Mutations in a minibinder against a DUF1902 domain-containing protein

A phenylalanine, set in a loop between two nearby aspartates, is the landmark of this site on a DUF1902 domain-containing protein from Enterobacteriaceae.

Target sequence: MKFNVFLKVNHGAHWVLSSGSPIFESTLFETRPEAINDLEKFVTGMESPTFIDNDNSDSPSPATVIFKQIDSRWHWTLFFSFNGVRSKIAESSEKGFDSLELAKQKAKIFCNSIVDAPILDQFDIAIPGLGFTKSFEHAHNIGDIHPSSKWVK

Starting minibinder, 67 residues: MTEYYFRKFYEAKSNRDKRYYFIEAAKAYAIAKGYDEKEVNGLNDEGILDKYGNFGYIAYEEWEASQ

Predicted complex (target, then binder):
């Protein structure tokens, strides 16, 4: 699982979460710094997702996982609120899970994968000072990653 | 003209080299368009991508189409 920040031809930028194929694409921002700032807010909000099931209904946080039982099978759906506007990020397989506990386990693994995902530019090179580059120096399966801690303007 | 850097970018075999030549092409393009050379050369790689990366894409696509 990875993020890319893509520059658009002519003007603007957006970010994309993917795992082999796109999972979620952000809106188009006027500038690359704005897209990066939105991505940082997304990752930060994803650090503490609120799990809501049939017996427990809390006020939504920015990141919310909702569990539903359909035909005796459990499913989860991940939502995120961007500036108060709720967007569906991802959902579990159509087959679902045998138990709520298994669905919760899989949802937590999925959310952790998002939080731990590398943040890359359009060349699949780590953007300095973002994501795991703050504490992580070796390449994943995407290319070389350099420490950002010594970058000074 | 930034054609040297676009040719090197096109020929590059690694993402790191492609990124390097794209950034150098974007800098050369900005200077050719009349942006302040001292300011352009004072930006780091992220600064160039932030400010001039979209222009570099336009110029690269036009160059590529002419090949």
């Amino acid at each position: 699982m990875k993020f890319n920040v893509f520059l658009k031809v002519n003007h603007g930028a957006h970010w994309v979460l993917s795992s082999g194929s796109p999972i979620f694409e952000s809106t188009l921002f006027e500038t690359r710094p704005e897209a990066i700032n939105d991505l940082e807010k997304f990752v930060t909000g994803m650090e503490s997702p609120t799990f809501i099931d049939n017996d427990n209904s809390d006020s939504p946080s920015p990141a919310t996982v909702i569990f539903k039982q359909i035909d005796s099978r459990w499913h989860w759906t991940l939502f995120f609120s961007f500036n108060g506007v709720r967007s569906k990020i991802a959902e579990s397989s159509e087959k679902g899970f045998d138990s709520l506990e298994l669905a919760k386990q899989k949802a937590k693994i999925f959310c952790n994968s998002i939080v731990d995902a590398p943040i890359l530019d359009q060349f699949d090179i780590a953007i300095p000072g973002l994501g795991f580059t703050k504490s992580f120096e070796h390449a994943h399966n995407i290319g070389d990653i350099h420490p950002s801690s010594k970058w000074v303007k | 003209m930034t054609e040297y850097y676009f040719r090197k970018f096109y020929e590059a075999k690694s993402n790191r080299d492609k990124r390097y030549y794209f950034i150098e092409a974007a800098k050369a393009y900005a200077i050719a368009k009349g942006y302040d050379e001292k300011e352009v050369n004072g930006l780091n790689d992220e600064g160039i991508l932030d400010k001039y990366g979209n222009f570099g894409y336009i110029a690269y696509e036009e160059w590529e189409a002419s090949q």

That landmark is target Phe123, and binder helix 2 lies against its loop. Binder helix 4 runs from target Arg32 and Pro33, both in a helix, to the strand and loop residues between target Leu7 and Gly12. All structures and binding effects described here are computed, and none has been measured.

Trial 1. Glu64Leu replaces a binder glutamate in helix 4 that has no lasting contact with the target. By the model, the variant is more likely to bind than the start, and it becomes the running best. The leucine makes no lasting contact either, so the contacts do not explain the gain.

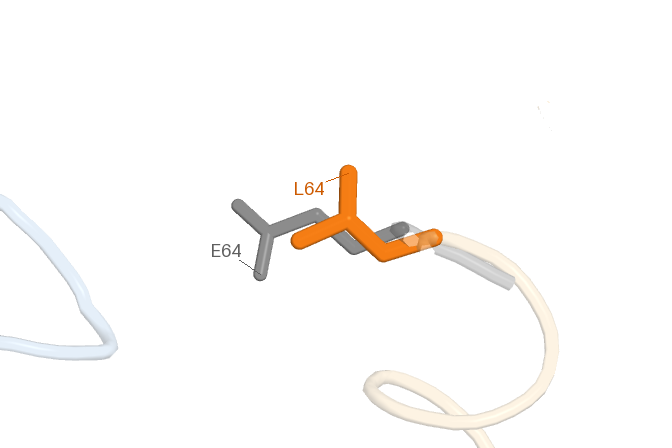
Glu64Leu, with the old binder laid onto the new pose, the old side chain gray and the new one orange; target residues, blue in close-ups, are too distant to appear. These views use one predicted model apiece and draw its polar contacts as dashes; the text counts only contacts that most of the models share.

Trial 2. Binder Leu49, in helix 4, rests against target Arg32, and Leu49Asn gives it a polar side chain of similar size. The model finds binding far less likely and cannot place the binder with confidence. An amide is probably a poor substitute for leucine against the hydrocarbon part of the arginine.

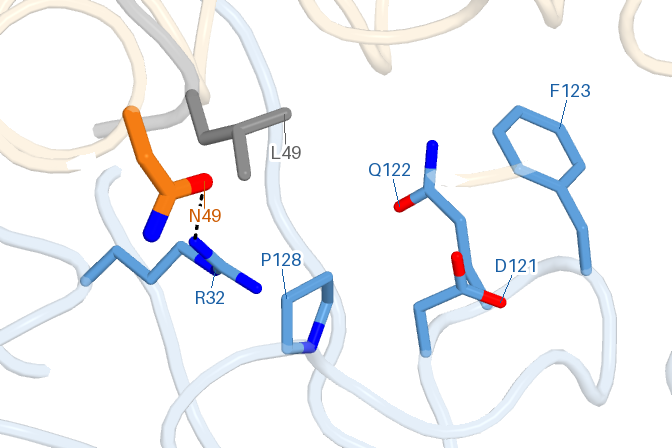
Leu49Asn, with target Arg32, Asp121, Gln122, Phe123 and Pro128.

Trial 3. Asn15Val changes a binder residue in helix 2 that touches target Phe123 and hydrogen bonds to its backbone. Binding is predicted to be far less likely than for the running best. No reliable complex emerges, plausibly because a valine side chain cannot supply that hydrogen bond.

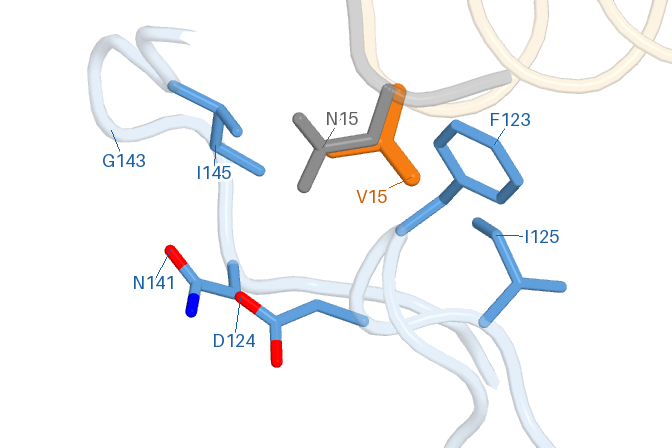
Asn15Val laid onto the earlier pose, with target residues including Phe123, Asp124 and Ile125.

Trial 4. The binder takes Phe9Trp in helix 1 and Arg19Val in helix 2. Its Phe9 only grazes target Phe123, whereas its Arg19 forms a salt bridge with target Asp121 and lies against Phe123 and Ile125. This variant is far less likely to bind, by the model, and its placement is uncertain. Losing the salt bridge is a reasonable suspect, but the bulkier tryptophan may contribute.

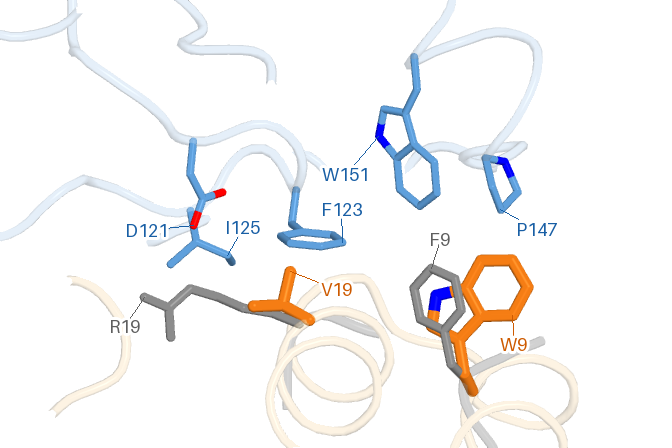
Arg19Val and Phe9Trp laid onto the earlier pose, with target residues including Asp121, Phe123 and Ile125.

Trial 5. Phe9Ile alters the same lightly touching binder residue, while Asp50Arg replaces a helix 4 aspartate that pairs with target Arg32 and contacts Pro33. Together they make binding far less likely in the model, with no dependable pose. The charge reversal would put two arginines together, a likely source of repulsion, though the mutations cannot be judged separately.

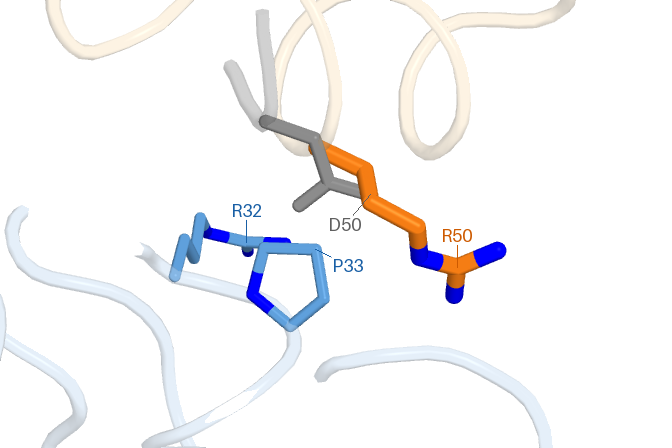
Asp50Arg, with target Arg32 and Pro33.

Trial 6. Phe22Ala removes the binder's helix 2 ring that sits against target Phe123. The model rates the variant far less likely to bind and settles on no clear arrangement. Presumably a methyl group cannot fill the space where the two aromatic side chains meet.

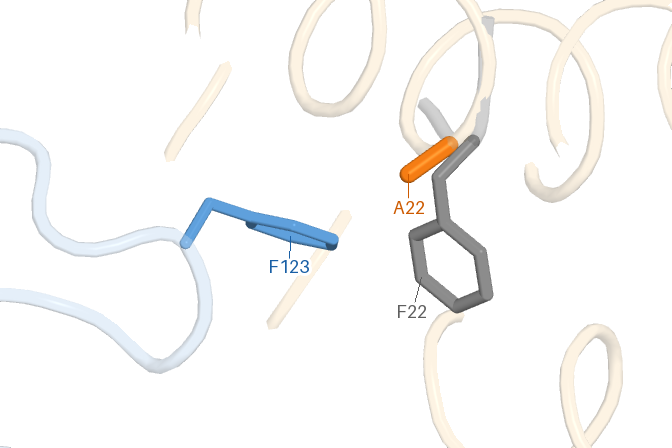
Phe22Ala laid onto the earlier pose, with target Phe123.

Trial 7. Glu46Val and Tyr60Lys both fall in binder helix 4. Glu46 forms a salt bridge with target Arg32, touches Pro128 and lies near the like charge of Asp121, while binder Tyr60 has no regular partner. Predicted binding becomes far less likely. The binder docks differently, with Val46 against target Thr44 and Pro62, and Lys60 hydrogen bonded to the backbone of target Leu130 and Phe132. Losing the salt bridge may release the original pose, although either mutation could drive the move.

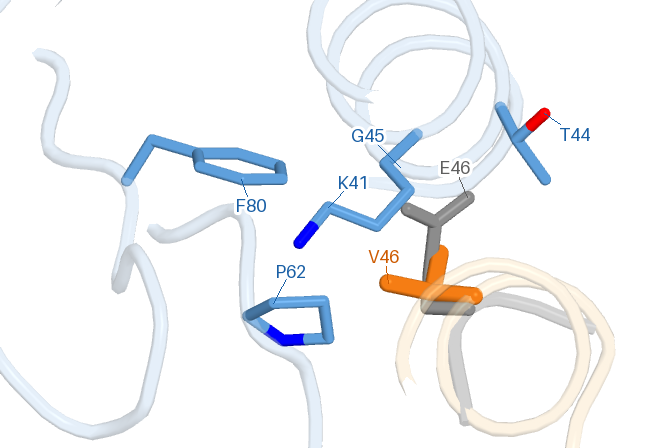
Glu46Val, with the old binder laid onto the new pose and target residues including Thr44 and Pro62.

Trial 8. Met1Ser changes the binder's first residue, which has no stable target contact, and Tyr57Glu changes a helix 4 residue that lies against target Leu7, Val9 and Gln122, hydrogen bonding to the last. The variant is more likely to bind, by the model, so both mutations join Glu64Leu in the running best. Binder Glu57 keeps a hydrogen bond to Gln122, and binder Glu61 picks up contact with target Val9. The ring thus seems dispensable, but the gain cannot be assigned to either mutation alone.

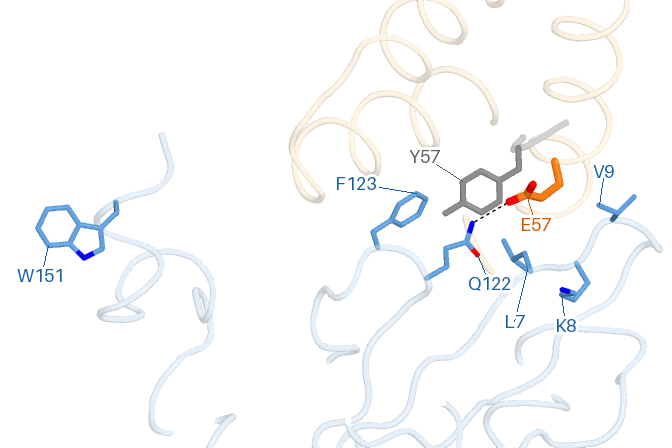
Tyr57Glu, with target residues including Leu7, Val9 and Gln122.

Trial 9. Arg16Tyr and Arg19Trp turn two arginines of binder helix 2 into aromatics. The first only brushes target Ile125; the second pairs with target Asp121 and covers Phe123 and Ile125. By the model, the result is far less likely to bind than the running best, and no convincing pose appears. Tryptophan offers packing surface but no charge for Asp121, which may explain the loss, though the tyrosine could share responsibility.

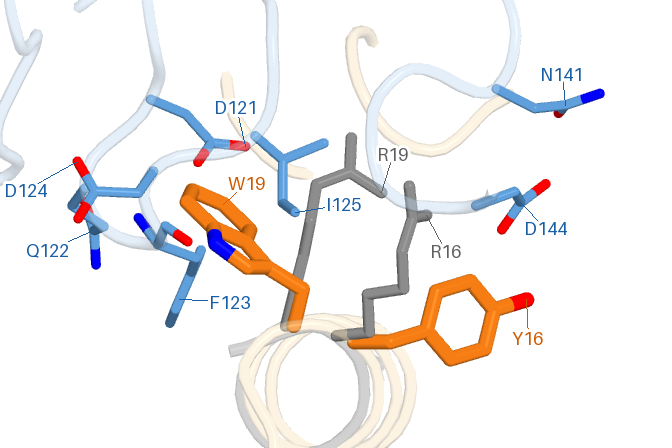
Arg19Trp and Arg16Tyr laid onto the earlier pose, with target residues including Asp121, Phe123 and Ile125.

Trial 10. Phe6Val shrinks a residue in binder helix 1 that makes no sustained target contact. The model judges binding more likely, and the mutation is carried forward. Valine does not engage the target either, but binder Phe22 now reaches target Leu7 and binder Glu57 meets target Lys8, while binder Phe9 leaves Phe123. The benefit may be indirect, through repacking of the binder's helices.

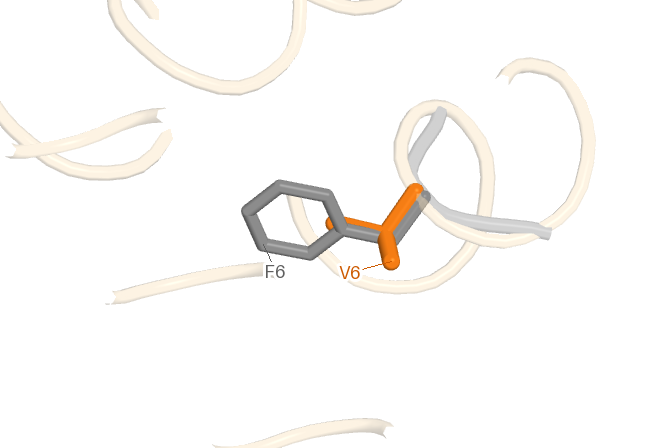
Phe6Val, with the old binder laid onto the new pose and no target residue near enough to draw.

Trial 11. Binder Phe22 now touches both target Leu7 and Phe123, and Phe22Leu makes it smaller but still hydrophobic. This variant is less likely to bind, according to the model. Leucine keeps Phe123 but misses Leu7, binder Glu57 loses target Lys8, and binder Phe9 returns to Phe123. The ring's reach and flat shape appear to matter beyond hydrophobicity alone.

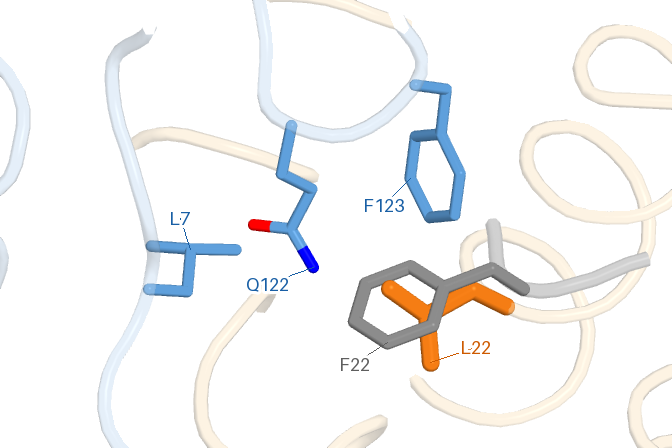
Phe22Leu, with target Leu7, Gln122 and Phe123.

Trial 12. Arg19Ala truncates the binder arginine that contacts target Asp121, Phe123 and Ile125, while Asp45Asn neutralizes a helix 4 residue with no consistent target partner. The model makes this design far less likely to bind and leaves its position unresolved. Every replacement of Arg19 so far accompanies a large loss, which points to the arginine, although none is tested alone.

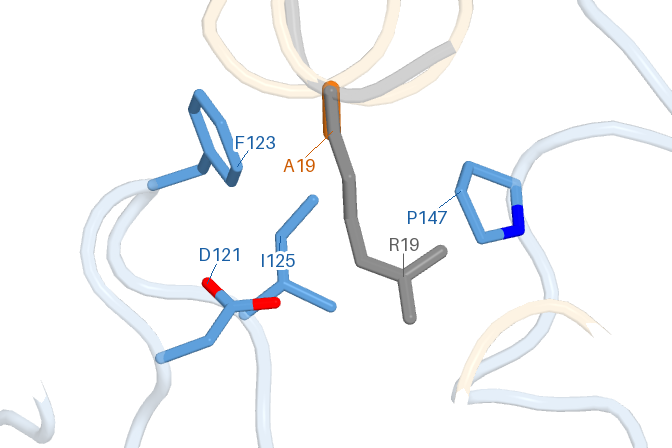
Arg19Ala laid onto the earlier pose, with target Asp121, Phe123, Ile125 and Pro147.

Trial 13. Ile58Lys puts a charge where binder helix 4 leans on target Val9. The variant is about as likely to bind as the running best, by the model, and is not kept. Lysine only skims target Val9 and Asn10, suggesting that close packing here contributes little.

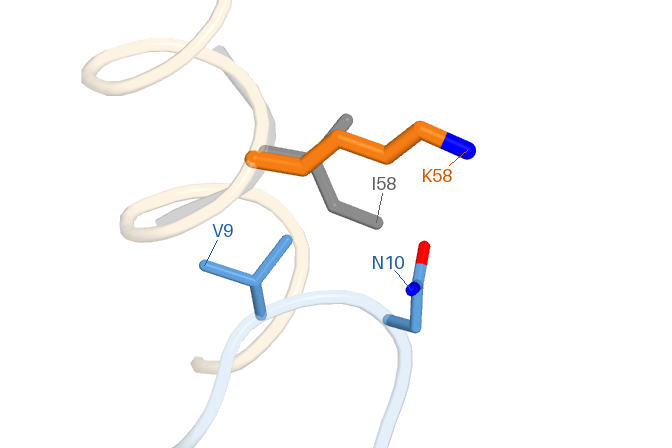
Ile58Lys, with target Val9 and Asn10.

Trial 14. Leu49Phe enlarges the binder leucine that rests on target Arg32. Binding comes out less likely in the model. The ring retains Arg32 and adds target Leu7 and Phe123, and binder Phe9 regains contact with Phe123. The extra bulk may disturb the fit; together with the asparagine result, this suggests a space suited to a medium-sized hydrophobic residue.

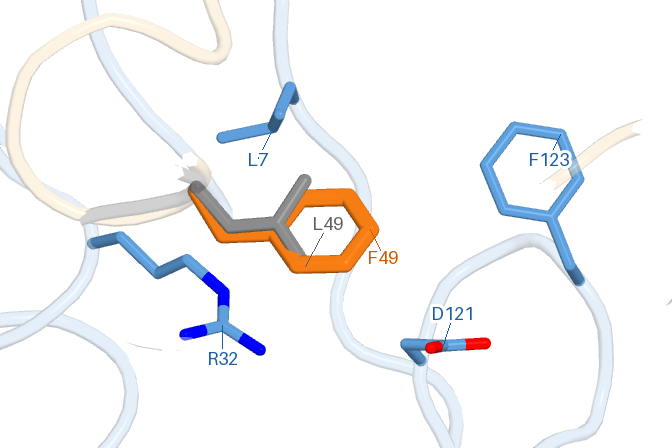
Leu49Phe, with target Leu7, Arg32, Asp121 and Phe123.

Trial 15. Glu46Tyr replaces, this time on its own, the binder glutamate that pairs with target Arg32 beside Pro128 and Asp121. The model finds the variant far less likely to bind. Tyrosine lies against target Arg32, Ile127 and Pro128 and hydrogen bonds to Asp121 and the backbone of Ala126. These contacts apparently cannot make up for the salt bridge, a reading that also fits the variant carrying valine here.

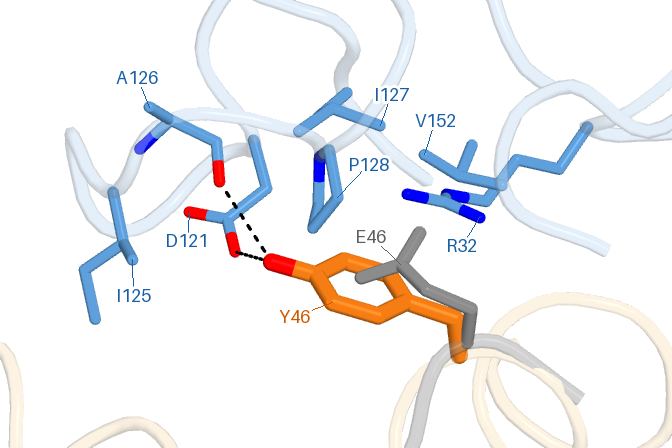
Glu46Tyr, with target residues including Arg32, Asp121, Ala126, Ile127 and Pro128.

Trial 16. Asp17Ser and Phe22Ile both alter binder helix 2, where Asp17 has no persistent target contact and Phe22 spans target Leu7 and Phe123. Compared with the running best, this design is far less likely to bind, by the model. Isoleucine holds only Phe123, binder Asn54 loses its hydrogen bonds to the backbone of target Lys8 and Gly12, and binder Glu57 parts from Lys8. Loss of the ring is a likely cause, given the alanine and leucine results, but Asp17Ser may add to it.

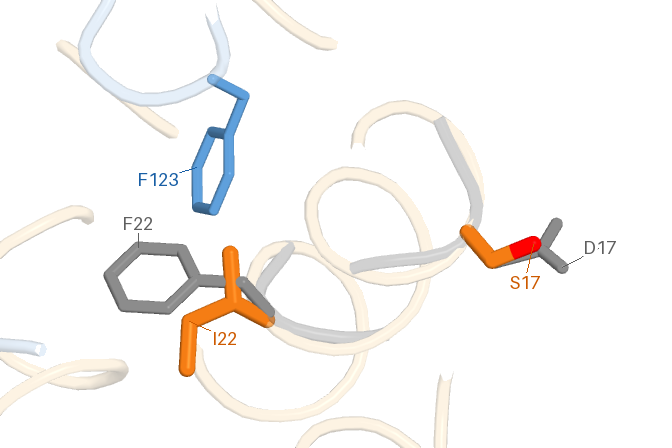
Phe22Ile and Asp17Ser, with the old binder laid onto the new pose and target Phe123.

The best design overall is that of trial 10, which carries Met1Ser, Phe6Val, Tyr57Glu and Glu64Leu. By the model, it is far more likely to bind than the start, and its interface is predicted with confidence.

Final sequence: STEYYVRKFYEAKSNRDKRYYFIEAAKAYAIAKGYDEKEVNGLNDEGILDKYGNFGEIAYEEWLASQ

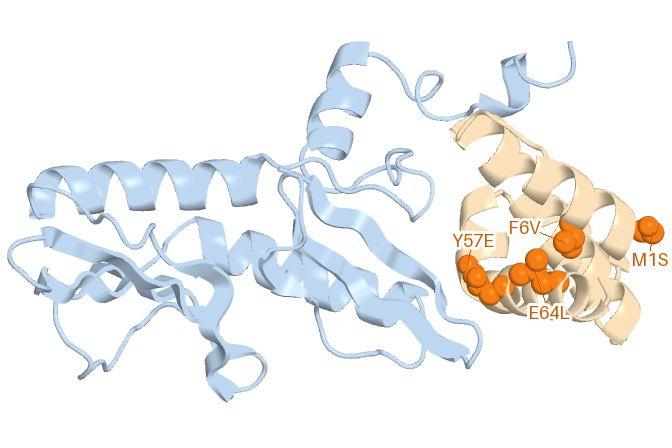
The whole final complex, with the target pale blue, the binder pale orange and side chains that differ from the start as orange spheres.

The predictions favor a binder that surrounds target Phe123 and offers acidic partners to target Arg32. On binder helix 2, that means asparagine at 15 to bond with the loop backbone, phenylalanine at 22 to span target Phe123 and Leu7, and probably arginine at 19 to pair with target Asp121. On binder helix 4, it means glutamate at 46 and probably aspartate at 50 for Arg32, with leucine at 49 packed alongside. The case for positions 19 and 50 rests on paired mutations. Binder Asn54 supplies hydrogen bonds to the target backbone, but is never itself varied.

There is more freedom at binder position 57, which accepts glutamate, and at 58, which tolerates lysine, and gains can come from positions outside the interface, such as 6 and 64. The predictions disfavor removing or reversing the salt-bridging charges, putting valine at 15, shrinking the side chain at 22, and making 49 polar or bulky. Additional contacts alone do not make a design more likely to bind in the model.